# Substitutions in a minibinder designed against PqqD

The target was coenzyme PQQ synthesis protein D (PqqD) from Clostridiaceae, or possibly one domain of it: MSKLSSSEVKNESDNFLLYIPIIKHDLYEVRKGNVYLIFIHDKPLEKVLRWLVKRPYKSEVQLDIIGSEVWLLIDGKSNIHDIGRMLFKKFGDDCYPIYDRLILYLKYLNKKGWISFKKDETISL

The starting design was an 87-residue minibinder: NDPPLTEEELEIFRDFYRFMERKAAEAAGYSDEQMARLARELAAEFKRQYGPELYPRFRRFLRGVFDERVFGAEELARMNAAWSPPQ

Modelled complex:
Amino acid sequence: MSKLSSSEVKNESDNFLLYIPIIKHDLYEVRKGNVYLIFIHDKPLEKVLRWLVKRPYKSEVQLDIIGSEVWLLIDGKSNIHDIGRMLFKKFGDDCYPIYDRLILYLKYLNKKGWISFKKDETISL
Amino acid sequence: NDPPLTEEELEIFRDFYRFMERKAAEAAGYSDEQMARLARELAAEFKRQYGPELYPRFRRFLRGVFDERVFGAEELARMNAAWSPPQ
Repeated sequence: MSKLSSSEVKNESDNFLLYIPIIKHDLYEVRKGNVYLIFIHDKPLEKVLRWLVKRPYKSEVQLDIIGSEVWLLIDGKSNIHDIGRMLFKKFGDDCYPIYDRLILYLKYLNKKGWISFKKDETISL
Repeated sequence: NDPPLTEEELEIFRDFYRFMERKAAEAAGYSDEQMARLARELAAEFKRQYGPELYPRFRRFLRGVFDERVFGAEELARMNAAWSPPQ
């Protein structure tokens, strides 16, 4: 099966800016300006594996400063375009090119199951 | 510098891993002590079927499986580093 062309990916990205991200993984803490996502490994198979391979009950994923701000801007109401504007207001050129990087980051978070997306229903007319 | 797992080893390990999945699913609701006992019994069962010499390599396989379930920390850090200003 051939891979998608660059123009098909770009068109999906352009439509994507109107989507609204929603936090799915709400077990997190903010420490000194960084978001730490917290994962508890308590499913039955995970309990067995942790004992056998001496792995911890809990894992943490630290988001960097810009990635943490993006996470905190996900409020279930702002679309990706709005988030990008707010991010630029805070970080300026440090987050350029904003939307390409933001889309890549949000798609990664979605692939991991940590966020989802919805359409802005107030605009769908 | 351990040698990579062979395809024959991976077949054995994947088969026993599926057995472990079934046993763990039957153990939903076990206490921590009951789970530790199940884990010890599974280790002993592996050693009985395939010999104790293969068990350290099986543990290496299992560690990889567990780490893949928590995958994301290094890759996410790499993506977040792309937001950093140029030197």

All structures and binding outcomes described here were computed, and none was measured.

The site had two main regions. Binder helices 1 to 3 gathered around a hydrophobic target helix bearing L45, V48, L49, W51 and L52, with target H41 and R55 nearby. Binder helix 4 lay along target L104, Y105 and Y108, and the following loop placed binder W83 among target I66, L87, C95, R101 and L102. Each mutant was compared with the baseline, the best design at that point.

## R63S+W83F

R63S+W83F was expected to leave affinity about the same and was not kept. Serine at binder position 63 removed a positive charge near target R55, but gave up most of the packing against target V53 and R55. Binder F83 occupied much the same site as tryptophan, exchanging contact with target C95 for Y105.

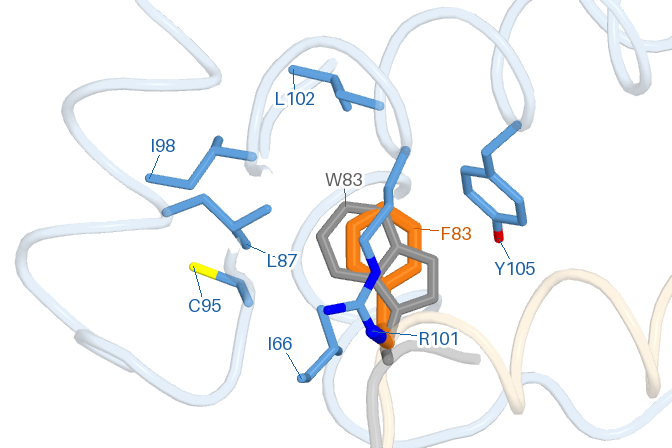
W83F is shown with the old side chain in gray, the new one in orange, and target residues including I66, L87 and Y105 in blue. Here and below, any dashes link polar atoms that lie close in one sampled model; only those that persist from model to model count as bonds in the text.

## A82V+W83F

A82V+W83F was expected to enhance affinity and became the baseline. Binder V82 kept alanine's backbone hydrogen bond to target R101 and added packing against target R101, L104, Y105 and Y108. Binder F83 left target L102 and reached target G67, V70 and Y105, while binder E75 gained a salt bridge to target K111. Valine's added nonpolar surface was a plausible contributor, although A82V was never tested alone.

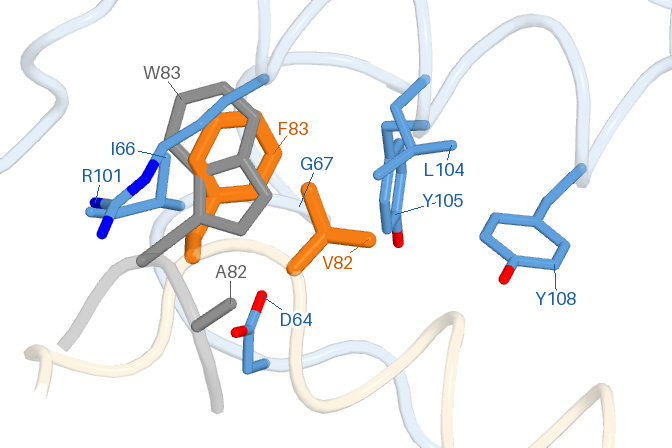
A82V and W83F are shown with target residues including I66, R101, L104, Y105 and Y108.

## A39M+P86G

Little change in affinity was expected from A39M+P86G, so the baseline stood. Binder A39 had touched target W51 and L52, whereas methionine met target K47, V48 and W51. Neighboring contacts were both gained and lost, suggesting that packing was merely redistributed. Glycine at binder position 86 removed a marginal contact with target R101.

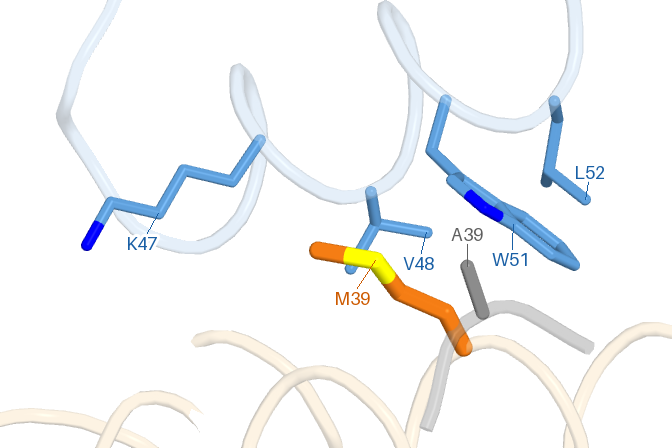
A39M is shown beside target K47, V48, W51 and L52.

## V70Q+M79V

V70Q+M79V was expected to hurt and was dropped. Binder Q70 gained a hydrogen bond to target H41 but lost valine's contact with target F39. Binder V79 still touched target Y105 and Y108, but fell short of L109 and W114, which methionine had reached. Lost hydrophobic packing at either position could have been responsible.

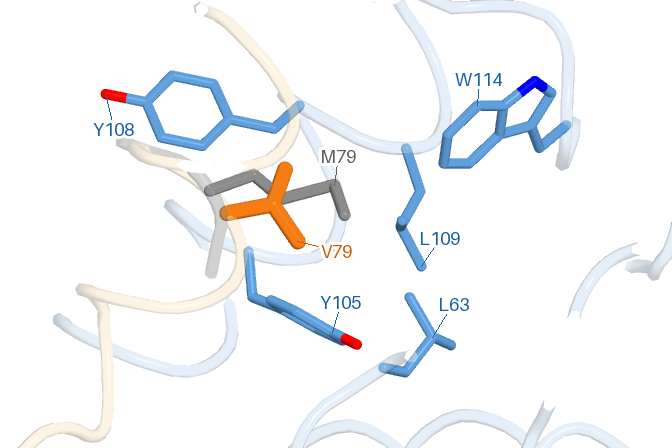
M79V is shown among target L63, Y105, Y108, L109 and W114.

## F83A

F83A was expected to reduce affinity sharply and was rejected. Binder F83 had nestled among target I66, G67, V70, L87, C95, R101 and Y105, whereas alanine made no lasting contact with the target. This mostly nonpolar pocket appeared to need a large side chain, a role that phenylalanine and tryptophan had both filled.

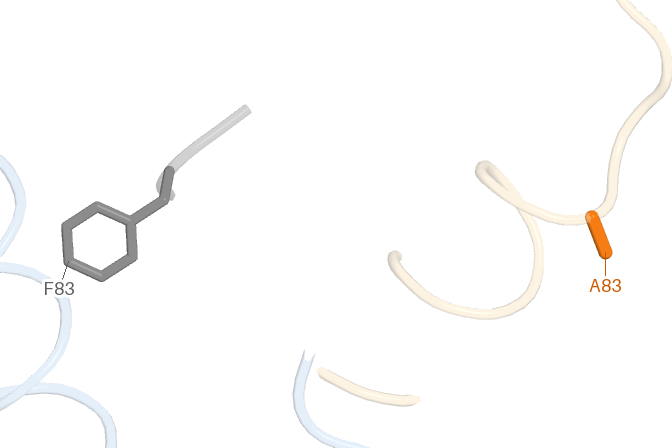
F83A is shown with the old binder overlaid on the new pose and no target residue near enough to draw.

## D32N

D32N was expected neither to help nor to hurt, and aspartate was retained. Binder D32 only grazed target W51, and asparagine only grazed target K47 and W51. Charge at this peripheral position in helix 2 seemed to matter little.

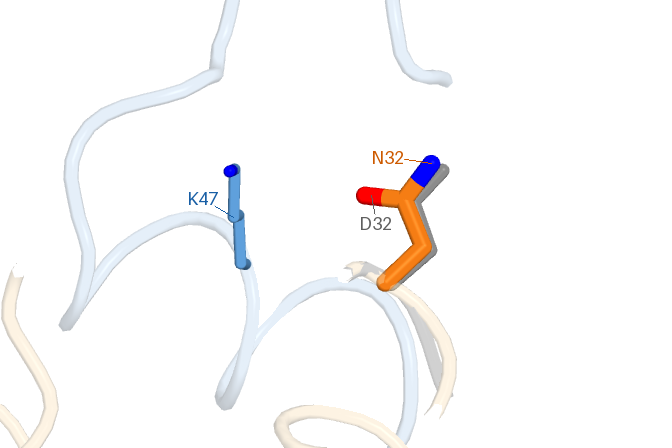
D32N is shown near target K47.

## A24W+L38F

The mutant A24W+L38F was expected to reduce affinity and was set aside. Binder W24 added target V48 to alanine's contacts with target P44 and L45, and binder F38 met the same V48, as leucine had. However, binder Y17, E21 and M35 lost their respective contacts with target L49, L45 and P44. Despite some new packing elsewhere, the larger rings may have disturbed the fit around the target helix.

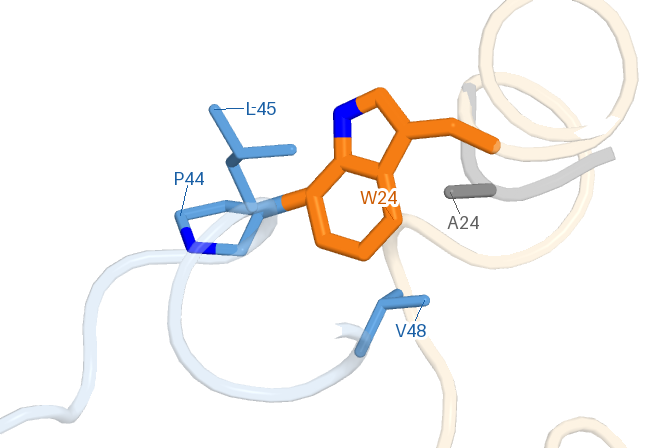
A24W is shown with target P44, L45 and V48, with the old binder overlaid on the new pose.

## R63D

With R63D, affinity was expected to stay about level, and the baseline was unchanged. Binder D63 still touched target V53 and replaced the like-charge pairing with target R55 by a salt bridge. That seemingly favorable exchange may have added little because target R55 already had a partner in binder D67.

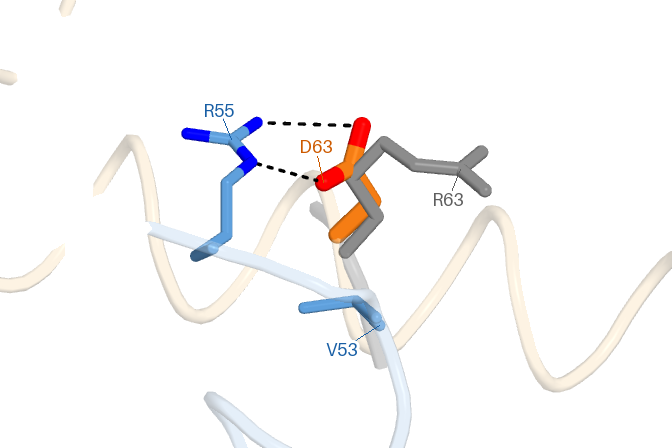
R63D is shown beside target V53 and R55.

## L38I+R59D

L38I+R59D was expected to make little difference and was not carried forward. Binder I38 drew away from target V48, and binder D59 lost arginine's hydrogen bond to the backbone of target L52. Neither interaction therefore appeared essential.

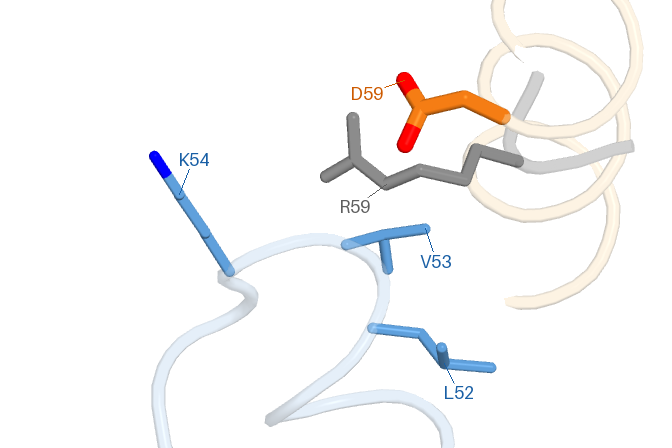
R59D is shown with target L52, V53 and K54.

## V82Y

V82Y was expected to hurt, so valine stayed. Binder Y82 preserved the backbone hydrogen bond to target R101 but packed only against target L104, giving up R101, Y105 and Y108. The salt bridge from binder E75 to target K111 also disappeared. Compact, branched valine probably fitted against this helix better than a long aromatic side chain could.

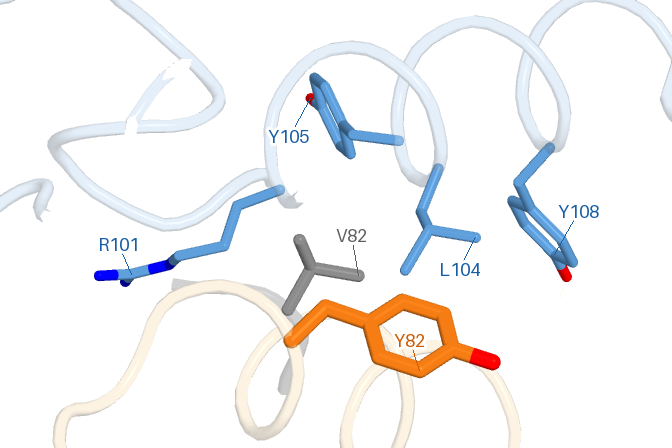
V82Y is shown against target R101, L104, Y105 and Y108.

## Y55V+R78W

Together, Y55V+R78W were expected to reduce affinity, and neither was kept. Binder V55 lost tyrosine's faint contact with target L52. Binder W78 touched target L104 as well as Y108, arginine's partner, but binder V82 lost its hydrogen bond to target R101, and binder E75 switched from target K111 to K112. Tryptophan may have displaced helix 4, although its effect could not be separated from that of Y55V.

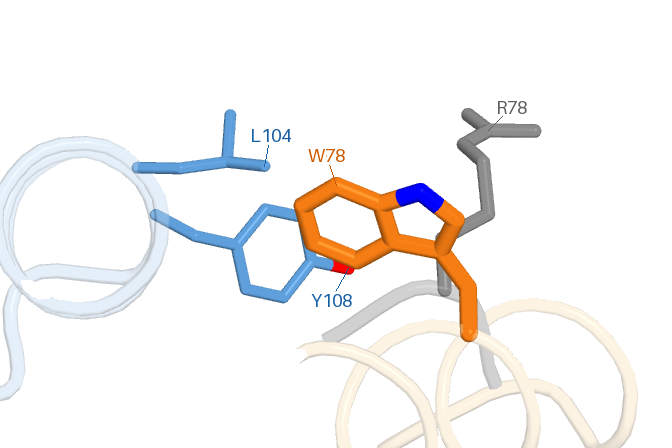
R78W is shown beside target L104 and Y108.

## F71Y

F71Y was expected to help and joined A82V+W83F in the baseline. In the loop before helix 4, binder F71 had rested against target S59 and V61. Tyrosine kept the V61 contact, and binder Y71 and G72 both formed backbone hydrogen bonds to target K112. Because these bonds involved the backbone, the added hydroxyl may have acted indirectly, by favoring a different loop position.

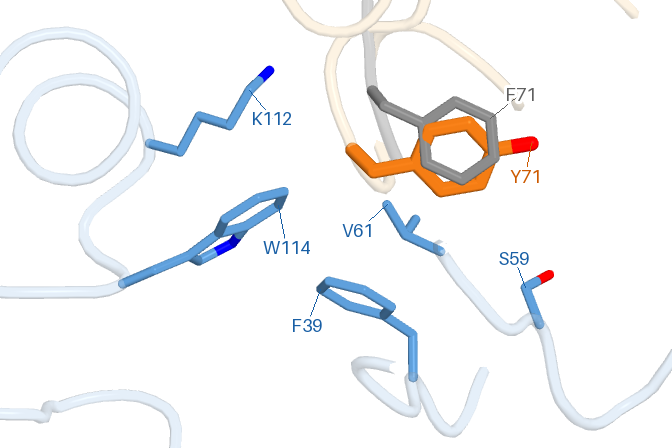
F71Y is shown among target F39, S59, V61, K112 and W114.

## Y71A

Y71A was expected to reduce affinity, leaving tyrosine in place. Binder A71 touched target W114 instead of V61, and the loop's hydrogen bonds to target K112 were lost. Neither alanine nor phenylalanine supported those bonds, suggesting that both the ring and its hydroxyl helped position the loop.

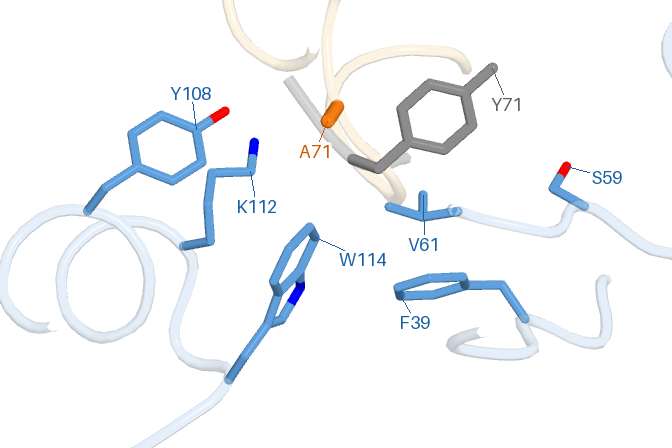
Y71A is shown with target residues including V61, K112 and W114.

## M20Y

M20Y was expected to hurt substantially and was discarded. Methionine and tyrosine both contacted target L52 from binder helix 1. Elsewhere, binder L38 lost contact with target V48, and binder G72 lost its hydrogen bond to target K112. A rigid ring may have fitted less well than flexible methionine, but the contacts did not explain the size of the effect.

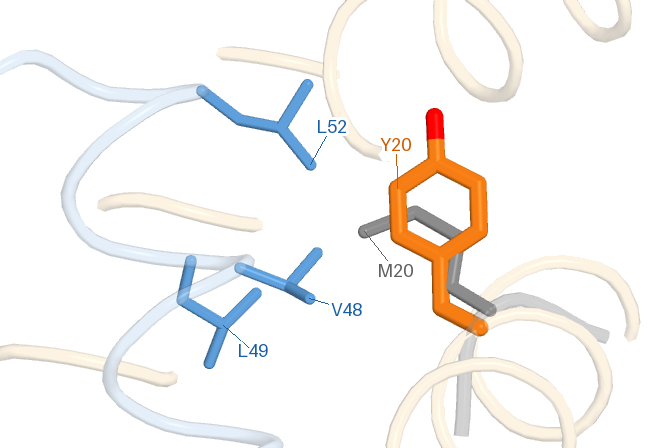
M20Y is shown beside target V48, L49 and L52.

## Y17R

A large reduction in affinity was expected from Y17R, and the baseline was retained. Binder Y17 had covered target L45 and L49, while arginine only brushed L45. Binder A24 and L38 also lost packing against the same helix. A charged side chain was probably a poor replacement for an aromatic ring on this leucine-rich surface.

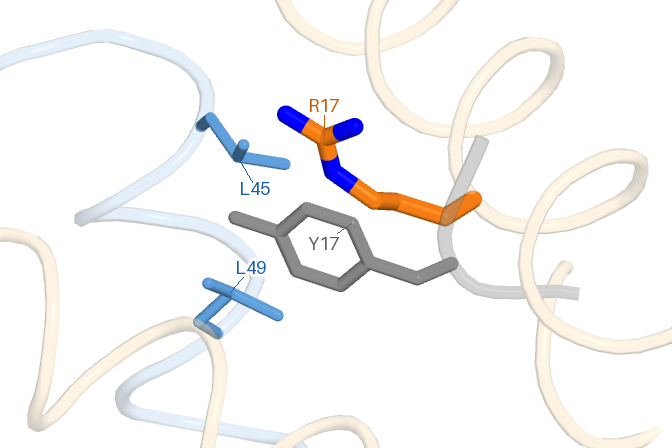
Y17R is shown with target L45 and L49.

## E75D+S84W

E75D+S84W was expected to reduce affinity greatly and was not adopted. Binder D75 preserved the packing and salt bridge with target K111, and binder W84 preserved serine's backbone hydrogen bond to target R101. Only the bond from binder G72 to target K112 was lost. The contacts thus left the large drop mostly unexplained, and neither substitution could be singled out.

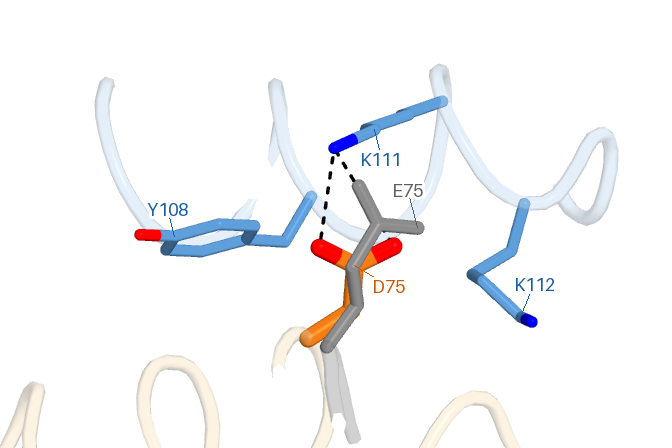
E75D is shown near target Y108, K111 and K112.

## Final design and what the predictions favored

The best design carried F71Y+A82V+W83F, which together were expected to enhance affinity greatly over the start. Its interface was predicted with confidence, and its sequence was: NDPPLTEEELEIFRDFYRFMERKAAEAAGYSDEQMARLARELAAEFKRQYGPELYPRFRRFLRGVFDERVYGAEELARMNAVFSPPQ

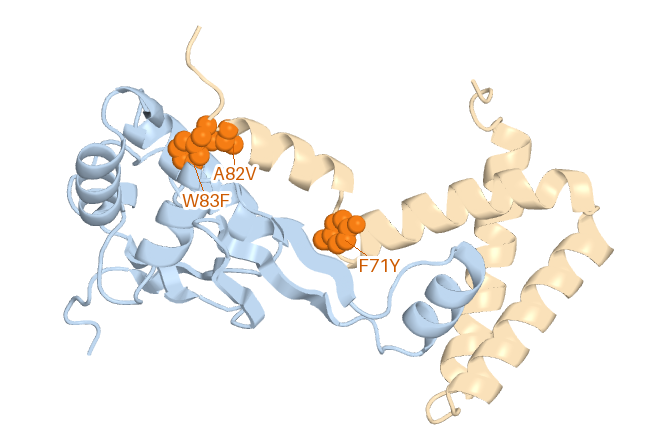
The final complex is shown with the target in pale blue, the binder in pale orange, and the side chains changed by F71Y+A82V+W83F as orange spheres.

The predictions favored a binder that covered both hydrophobic regions with closely fitting side chains. Against target L45, L49 and L52, this meant aromatic Y17 and flexible M20 on the binder. In the other region, they favored an aromatic ring at binder position 83, accompanied by compact valine at 82 and, less certainly, long nonpolar methionine at 79. Between the regions, binder Y71 was preferred, along with backbone hydrogen bonds from its loop to target K112.

On the binder, the predictions argued against alanine at 71 or 83, arginine at 17, and tyrosine at 20 or 82. Large aromatics at 24, 38, 78 and 84 were also disfavored, though each was tested only within a pair of substitutions. Changing the charge at 32, 59 or 63 brought no predicted gain, suggesting that this target rewarded nonpolar fit more than peripheral charge matching.